# A nanobody against a bacterial glyoxalase-family protein

The target was a bacterial protein of the glyoxalase/bleomycin resistance protein/dioxygenase family. The site was a stretch of β-sheet and its bordering loops, where aromatic and aliphatic side chains lay among polar and charged ones.

Target sequence: MGSPFTTSGALSWHELTSNHCEDSITFYGEVFGWEFKTIHLGHGPYHIIENQGVAIGGITPNPCPKQTSHWTGYITVEDVDSVAIKAKSLGGELLYGPEDIPRVGRFCWIKDPQGAIIAAISYLKSAVDDDNKTV

Starting nanobody: QVQLQESGGGLVQAGGSLRLSCAASRSILKNMVVNWYRQPPGMQRELVATIGFEGITDYADSVKGRFTISRDRARNTVYLQMNSLKPEDTGVYYCNAKLSFGLGLGLGDYWGQGTQVTVSS

A model of the two together, with the target as the first chain:
């Protein structure tokens, strides 16, 4: 079984937009035994979620606290642009992208016709090789 | 590459109205949290109004009831309607757009260059 970062259709990254990141870290650390590494980006902290040494997602502050905290999944795909075109042809809406993520890959956010949101992402080979190790 | 441009500032007498616009070079504002900030002369930038990607709005106490933030998804533009303006509302107004997710990926924190609003007494 290949890595979720190289397996088409796999859920490979899980991002929590949280109104209270420290409380979320405590909660999910207790519930699932996850560990967290905080990195500081130019506009705020990002808390990488690790499971058994493998990065599986992140927690980021909610930029609009009156909006409900929520999870967004990222599905590994081979070609984000093709997925975006197909999603639109089936009644979906692109909420963001397709757009390159420097050193990581390419992604888009899709709202399906029922209003649910999911992301599609393709990873650069160099990013996957690095992700086979911790961090 | 996303660029934000504010417009609609100017000189207005107290009690008057202005409508500020924030337009993006790409069709992305419909899914972002958009903020209006202002920087009064000699003071720090302060948050004025916020609109979330689902349309939830929030305002600073100093502008509640006088300012309205709104989004035109078809024009990819966010507006700040400013009514009953006071001299205290004078400052440079900045548009800021953030993704509701993915800040940790280094994307989606965009700022305009600002537009001057001057309210004379």
């Amino acid at each position: 079984m290949g890595s979720p970062f190289t397996t088409s259709g796999a859920l490979s990254w899980h991002e929590l937009t949280s109104n209270h990141c420290e409380d979320s870290i405590t909660f999910y650390g207790e519930v699932f035994g996850w560990e967290f590494k905080t990195i500081h980006l130019g506009h705020g902290p990002y808390h990488i979620i690790e499971n058994q040494g493998v990065a599986i997602g992140g927690i980021t502050p909610n930029p609009c606290p009156k909006q409900t905290s929520h999870w967004t999944g990222y599905i590994t795909v081979e070609d984000v642009d093709s997925v975006a075109i197909k999603a639109k042809s089936l009644g979906g809406e692109l909420l963001y992208g397709p757009e390159d993520i420097p050193r990581v890959g390419r992604f888009c956010w899709i709202k399906d016709p029922q209003g649910a949101i999911i992301a599609a992402i393709s990873y650069l080979k160099s990013a996957v090789d690095d992700d086979n190790k911790t961090v | 590459q996303v660029q934000l441009q504010e417009s609609g500032g100017g000189l207005v007498q107290a009690g008057g109205s202005l409508r500020l616009s924030c337009a993006a070079s790409r069709s992305i504002l419909k899914n972002m949290v958009v903020n209006w900030y202002r920087q009064p002369p000699g003071m720090q930038r302060e948050l004025v109004a916020t609109i979330g990607f689902e349309g939830i709005t929030d305002y600073a106490d100093s502008v509640k009831g006088r300012f309205t933030i709104s989004r035109d998804r078809a024009r990819n533009t966010v507006y700040l309607q400013m009514n009953s303006l006071k001299p205290e509302d004078t400052g440079v107004y900045y548009c800021n757009a953030k993704l509701s997710f993915g800040l940790g990926l280094g994307l989606g924190d965009y700022w305009g260059q600002g537009t001057q609003v001057t309210v004379s007494s």

Every complex described here was modeled, so both the structures and the binding outcomes are predictions, with no measurement behind them. Each mutant was made from the best design so far, the baseline, and compared with it. Numbering runs sequentially along each chain and follows no antibody scheme.

## G102S and G104D

This pair of CDR3 substitutions was predicted to destabilize the complex. The nanobody's Gly102 had made a backbone hydrogen bond to target Glu15, while its Gly104 only grazed target Leu41 and Tyr46. The mutant could not be placed reliably, so its contacts were unknown. Glycine permits backbone angles that other residues resist, and the loop may have needed that freedom.

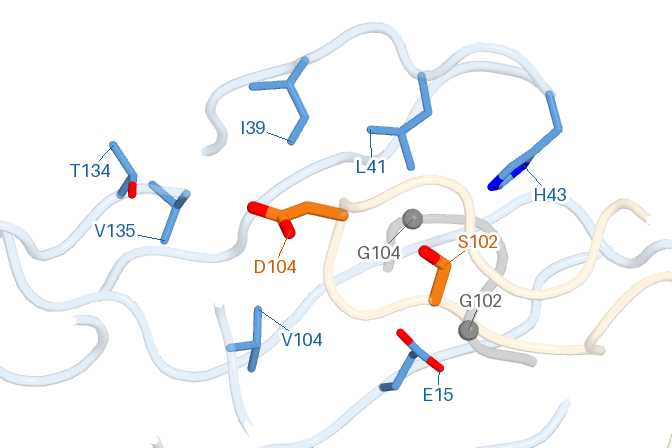
G102S and G104D near target Glu15, Leu41 and His43, with old side chains in gray, new ones in orange and target residues in blue. These views use one predicted model apiece and draw its polar contacts as dashes; a bond that most other predictions lack is treated as absent in the text.

## V33W and E54L

With V33W in CDR1 and E54L in CDR2, the mutant ranked lower. Nanobody Val33 had rested against target Pro63 and Cys64, and nanobody Glu54 had only brushed target Gln67. No convincing pose emerged. An indole may have been too large for the valine's place, though the leucine could also have contributed.

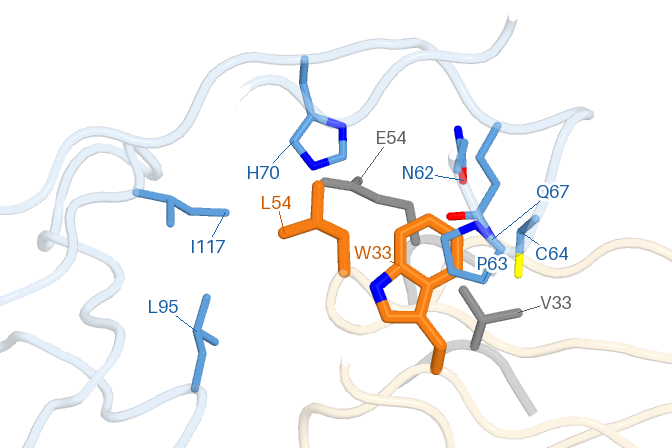
V33W and E54L with target Pro63, Cys64 and Gln67.

## F53Y and L99I

Predicted affinity was essentially unchanged by F53Y and L99I, and neither was kept. In CDR2, Phe53 had packed against target Ile117 and hydrogen-bonded through its backbone to Gln67, whereas Tyr53 bonded to target His70. In CDR3, Ile99 retained the leucine's contact with target Tyr96 and added Phe107.

The pose also shifted. Nanobody Leu103 reached target Trp13 and Ile121, but packing was lost elsewhere against target Pro63, Cys64 and Ile101. The gains and losses apparently cancelled.

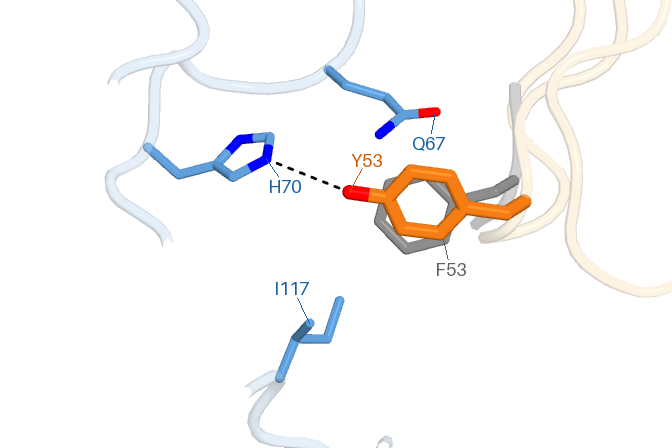
F53Y with target Gln67, His70 and Ile117.

## G102R and G104S

The mutant carrying G102R and G104S underperformed in silico. The baseline had the nanobody's Gly102 backbone bonded to target Glu15 and its Gly104 close to target Leu41 and Tyr46, but the mutant had no dependable pose. Arginine might seem a natural partner for the glutamate, yet any such benefit may have been outweighed by crowding or stiffening the loop.

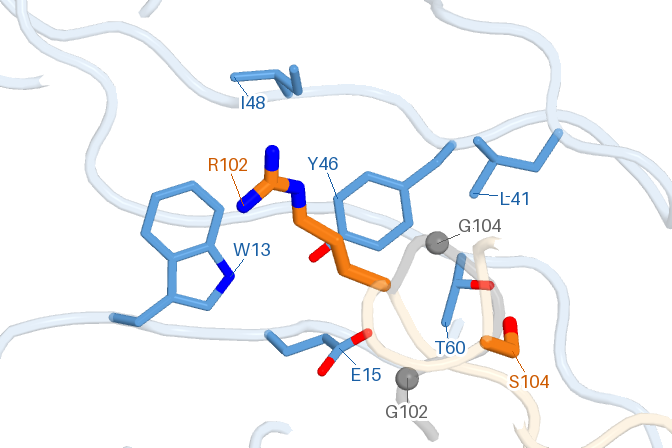
G102R and G104S laid onto the earlier design's pose, near target Trp13, Glu15, Leu41 and Tyr46.

## F53W and F101T

Together, F53W and F101T were predicted to stabilize the complex, and this mutant became the baseline. Nanobody Trp53 preserved the backbone hydrogen bond to target Gln67, though not the packing against Ile117. In CDR3, Phe101 had simply leaned on target Trp109. Thr101 kept that contact, added packing against Thr72, and hydrogen-bonded to Glu15 and Tyr74.

Its neighbors gained too: the Gly102 backbone bonded to target Tyr74, and Leu103 met target His43 through both packing and a backbone hydrogen bond. A small hydroxyl-bearing residue plausibly suited this partly polar patch of sheet, although the tryptophan's share could not be separated out.

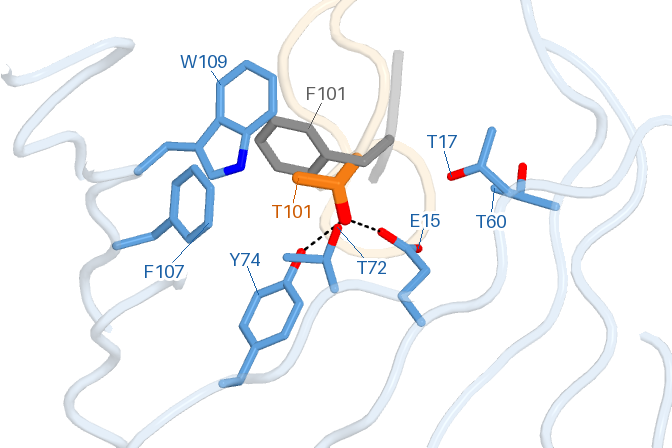
F101T with target Glu15, Thr72, Tyr74 and Trp109.

## I28T and V33T

The CDR1 substitutions I28T and V33T left the ranking about where it was and were not carried forward. Thr28 packed against target Tyr96 as the isoleucine had, and Thr33 took over the valine's contacts with target Pro63 and Cys64. Threonine is nearly the same shape as valine, which probably explained the tolerance at position 33.

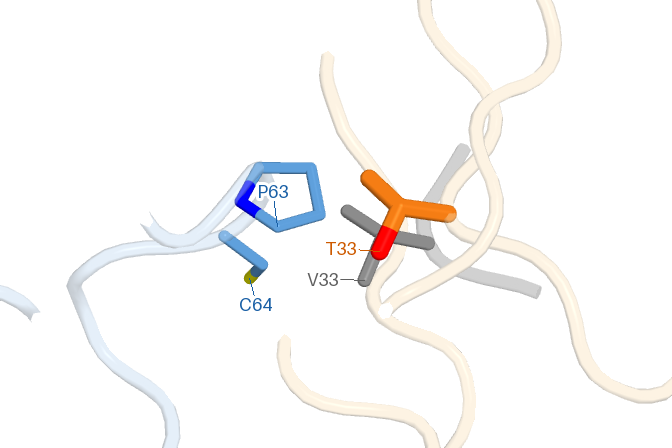
V33T with target Pro63 and Cys64.

## I28T and S100A

By the model, the I28T and S100A mutant was about as likely to bind as the baseline, which stayed in place. This time Thr28 left target Tyr96 and only skimmed Leu95, while nanobody Val2 settled against Tyr96. In CDR3, Ser100 had bonded through its backbone to target Thr17, whereas Ala100 bonded to His70 and packed against Trp109. Both bonds used the main chain, suggesting that the serine hydroxyl was dispensable.

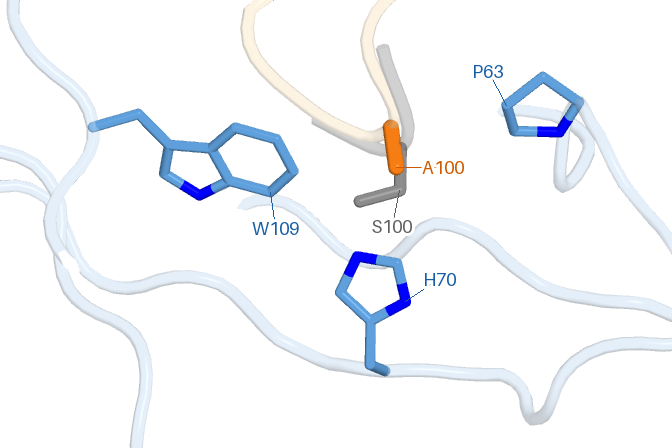
S100A with target Pro63, His70 and Trp109.

## T50H, D58G and Y110I

Predicted affinity was far lower with T50H, D58G and Y110I. In CDR2, Thr50 had packed against target Cys64, and Asp58 had lain against target Lys66 in a salt bridge. In CDR3, Tyr110 had hydrogen-bonded to target Tyr96. The mutant found no credible pose. Glycine could not supply the charge, nor isoleucine the hydroxyl, so several losses may have compounded.

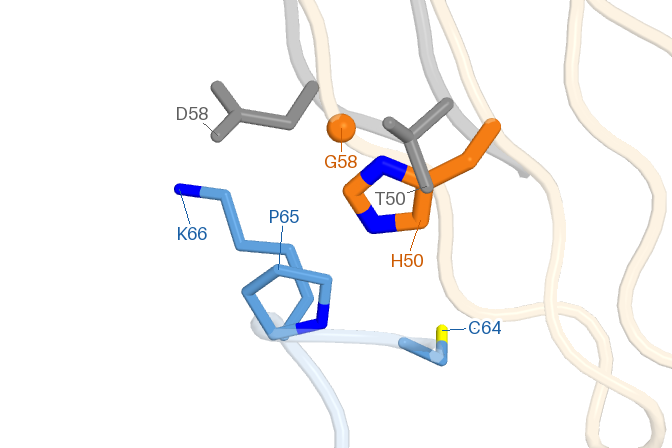
T50H and D58G with target Cys64, Pro65 and Lys66.

## N35I, G102R and Y110V

The combination of N35I, G102R and Y110V ranked lower. Nanobody Ile35, like the asparagine, hardly reached target Pro63. Arg102 kept the backbone bond to target Glu15 but lost the one to Tyr74, and Val110 made no lasting contact where the tyrosine had bonded to target Tyr96.

Nanobody Leu103 gave up target His43 for Trp13, and Thr101 lost target Thr72. New packing against target Tyr96 and Val104 apparently did not compensate. The arginine could evidently be accommodated, but the lost hydrogen bonds may have cost more than the rearrangement returned.

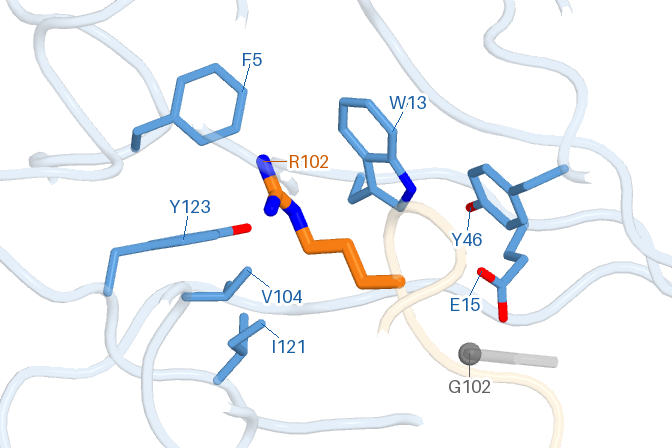
G102R near target Trp13, Glu15 and Tyr46, with the old binder laid onto the new pose.

## G52P, L99F and D109G

The model made binding much less likely for G52P, L99F and D109G. Nanobody Gly52 had lightly touched target Cys64 and Gln67, Leu99 had packed against target Tyr96 and Trp109, and Asp109 had rested on target His43. With no trustworthy pose, the cause remained open. Proline could have distorted CDR2, or the phenyl ring could have crowded the target's aromatics.

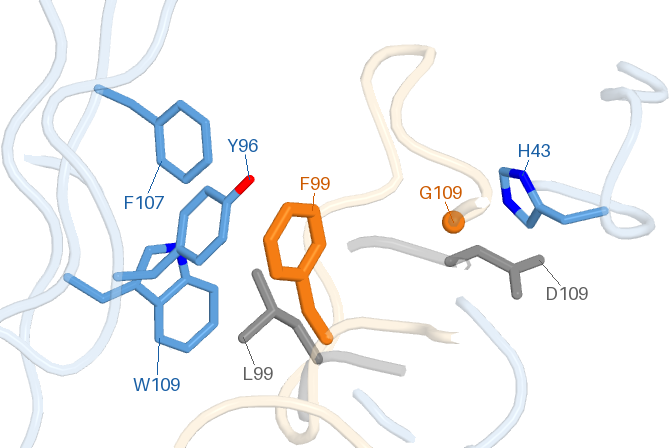
L99F and D109G with target His43, Tyr96, Phe107 and Trp109.

## T101V and D109H

T101V and D109H lowered the predicted affinity. Nanobody His109 packed against target His43 much as the aspartate had. Val101 sat against target Thr72, Tyr74, Phe107 and Trp109, but could not make the threonine's hydrogen bonds to Glu15 and Tyr74. Since the two side chains are so alike in shape, the missing hydroxyl was the likeliest explanation, though the charge lost at nanobody position 109 may also have mattered.

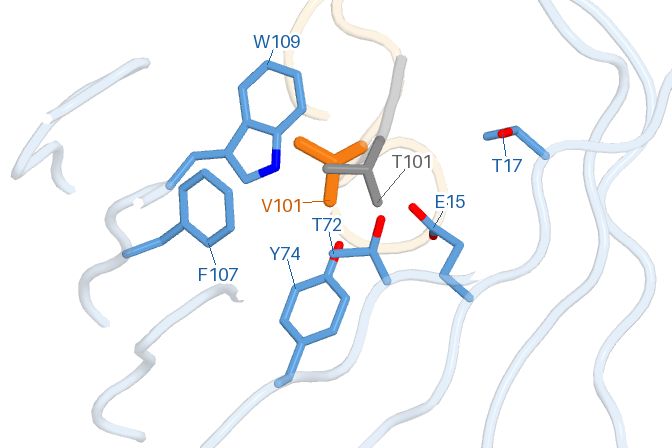
T101V with target Glu15, Thr72, Tyr74, Phe107 and Trp109.

## V33W and D58Y

V33W and D58Y were predicted to destabilize the complex severely, and no reliable pose was found. Nanobody Val33 had fitted against target Pro63 and Cys64, and Asp58 had paired with target Lys66. Adding bulk while removing the complementary charge may have kept the nanobody from seating against this target loop.

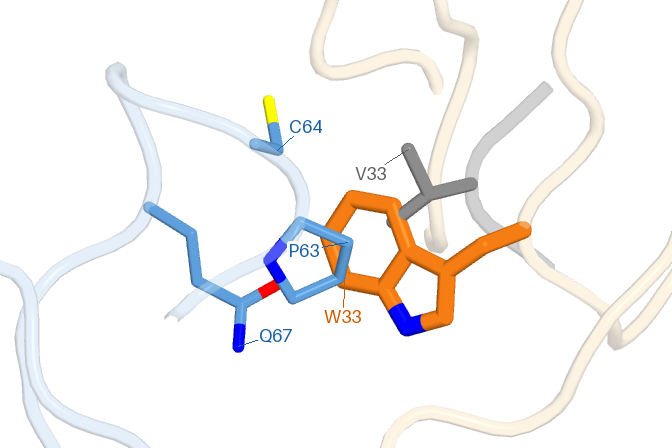
V33W with target Pro63, Cys64 and Gln67.

## V33I, D58L and D109N

This triple mutant underperformed badly in silico. The original nanobody residues had contacted target Pro63 and Cys64 (Val33), Lys66 (Asp58) and His43 (Asp109), and the model could not place the mutant with confidence. Isoleucine and asparagine were modest changes, which cast suspicion on the loss of the salt bridge to Lys66. Every mutant lacking Asp58 had ranked far lower, although each carried other substitutions.

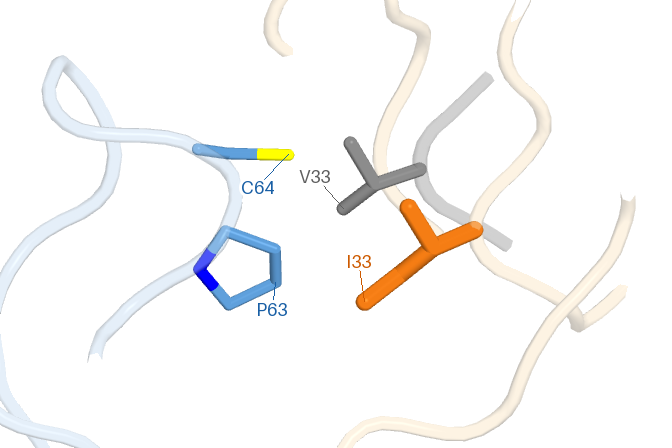
V33I with target Pro63 and Cys64.

## S100A, L103I and G106Y

The CDR3 substitutions S100A, L103I and G106Y ranked higher and were all carried forward. Ala100 kept the backbone bond to target Thr17 and packed against Pro63. Ile103 abandoned the leucine's contacts with target His43 and nestled against Tyr74, Ile101 and Phe107. Gly106 had made no persistent contact, but Tyr106 lay against target Ile101, Pro102 and Val104, hydrogen-bonding to the Pro102 backbone and to Arg103.

The pose shifted, bringing nanobody Leu105 to target Leu41 and His43, and Met32 to target Tyr96. Nanobody Thr101 lost its bonds to target Glu15 and Tyr74 and its packing against Thr72. Broader coverage of hydrophobic surface probably outweighed those losses. As S100A had appeared in a neutral mutant, the other two substitutions were the likelier contributors.

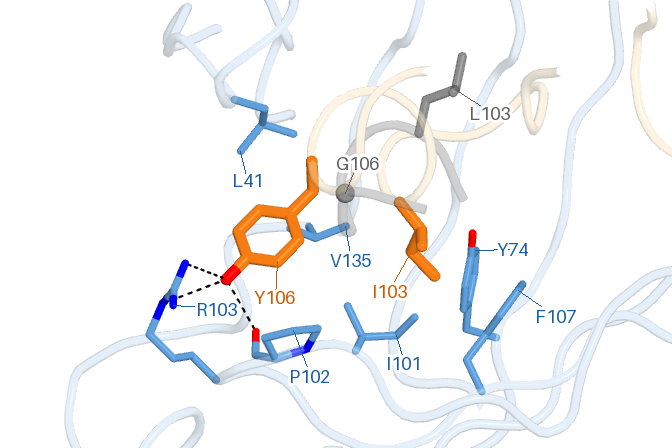
L103I and G106Y with target Tyr74, Ile101, Pro102, Arg103 and Phe107.

## I28T and G108Y

Predicted affinity rose with I28T and G108Y, and both were retained. Nanobody Ile28 no longer had a steady contact in this baseline, and Thr28 only grazed target Leu95 and Tyr96. In CDR3, Gly108 had scarcely reached target His43, whereas Tyr108 packed against target Phe107.

Nanobody Thr101 recovered its bonds to target Glu15 and Tyr74, and Ile103 reached target Trp13. In exchange, Arg26 lost its salt bridge to target Glu99, and Leu105 let go of target Leu41 and His43. I28T had twice featured in neutral mutants, so the new aromatic contact was the more plausible source of the gain.

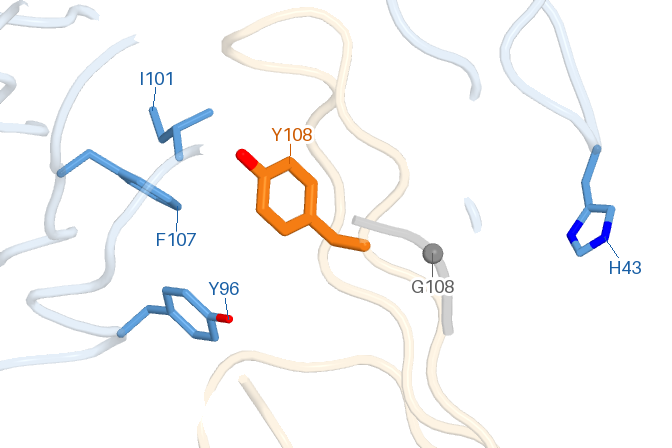
G108Y with target His43, Tyr96, Ile101 and Phe107.

## The final design

That last mutant was the best overall. It carried I28T, F53W, S100A, F101T, L103I, G106Y and G108Y, ranked far higher than the starting nanobody, and had a confidently modeled interface.

Final sequence: QVQLQESGGGLVQAGGSLRLSCAASRSTLKNMVVNWYRQPPGMQRELVATIGWEGITDYADSVKGRFTISRDRARNTVYLQMNSLKPEDTGVYYCNAKLATGIGLYLYDYWGQGTQVTVSS

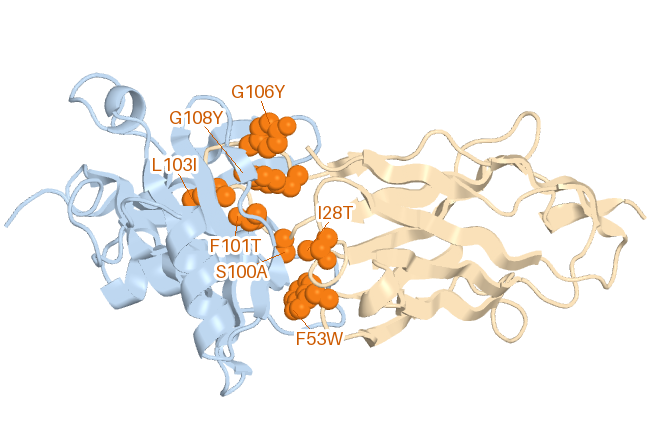
The final complex, with the target in pale blue, the nanobody in pale orange and the side chains that differ from the start as orange spheres.

## What this target wants from a binder

The predictions favored a CDR3 that covered the sheet's hydrophobic residues while satisfying its polar ones. That meant aliphatic side chains at nanobody positions 99 and 103, the first against target Tyr96, Phe107 and Trp109, and the second among Trp13, Tyr74, Ile101, Phe107 and Ile121. Tyrosines at nanobody positions 106 and 108 extended the coverage to target Pro102 and Phe107. Threonine at 101 and glycine at 102 supplied hydrogen bonds to target Glu15, with the threonine also bonding to Tyr74.

Along the target loop from Asn62 to Gln67, the models favored a compact residue at nanobody position 33, an aromatic at 53, and Asp58 opposite target Lys66. Nanobody Lys30 and Arg73 provided positive charge for target Glu93.

The predictions argued against enlarging nanobody Val33, removing Asp58, stripping the hydroxyl from Thr101, or replacing Gly102, Gly104, Asp109 or Tyr110. Each of these changes was tested only alongside others, so the case against any single one remained an inference.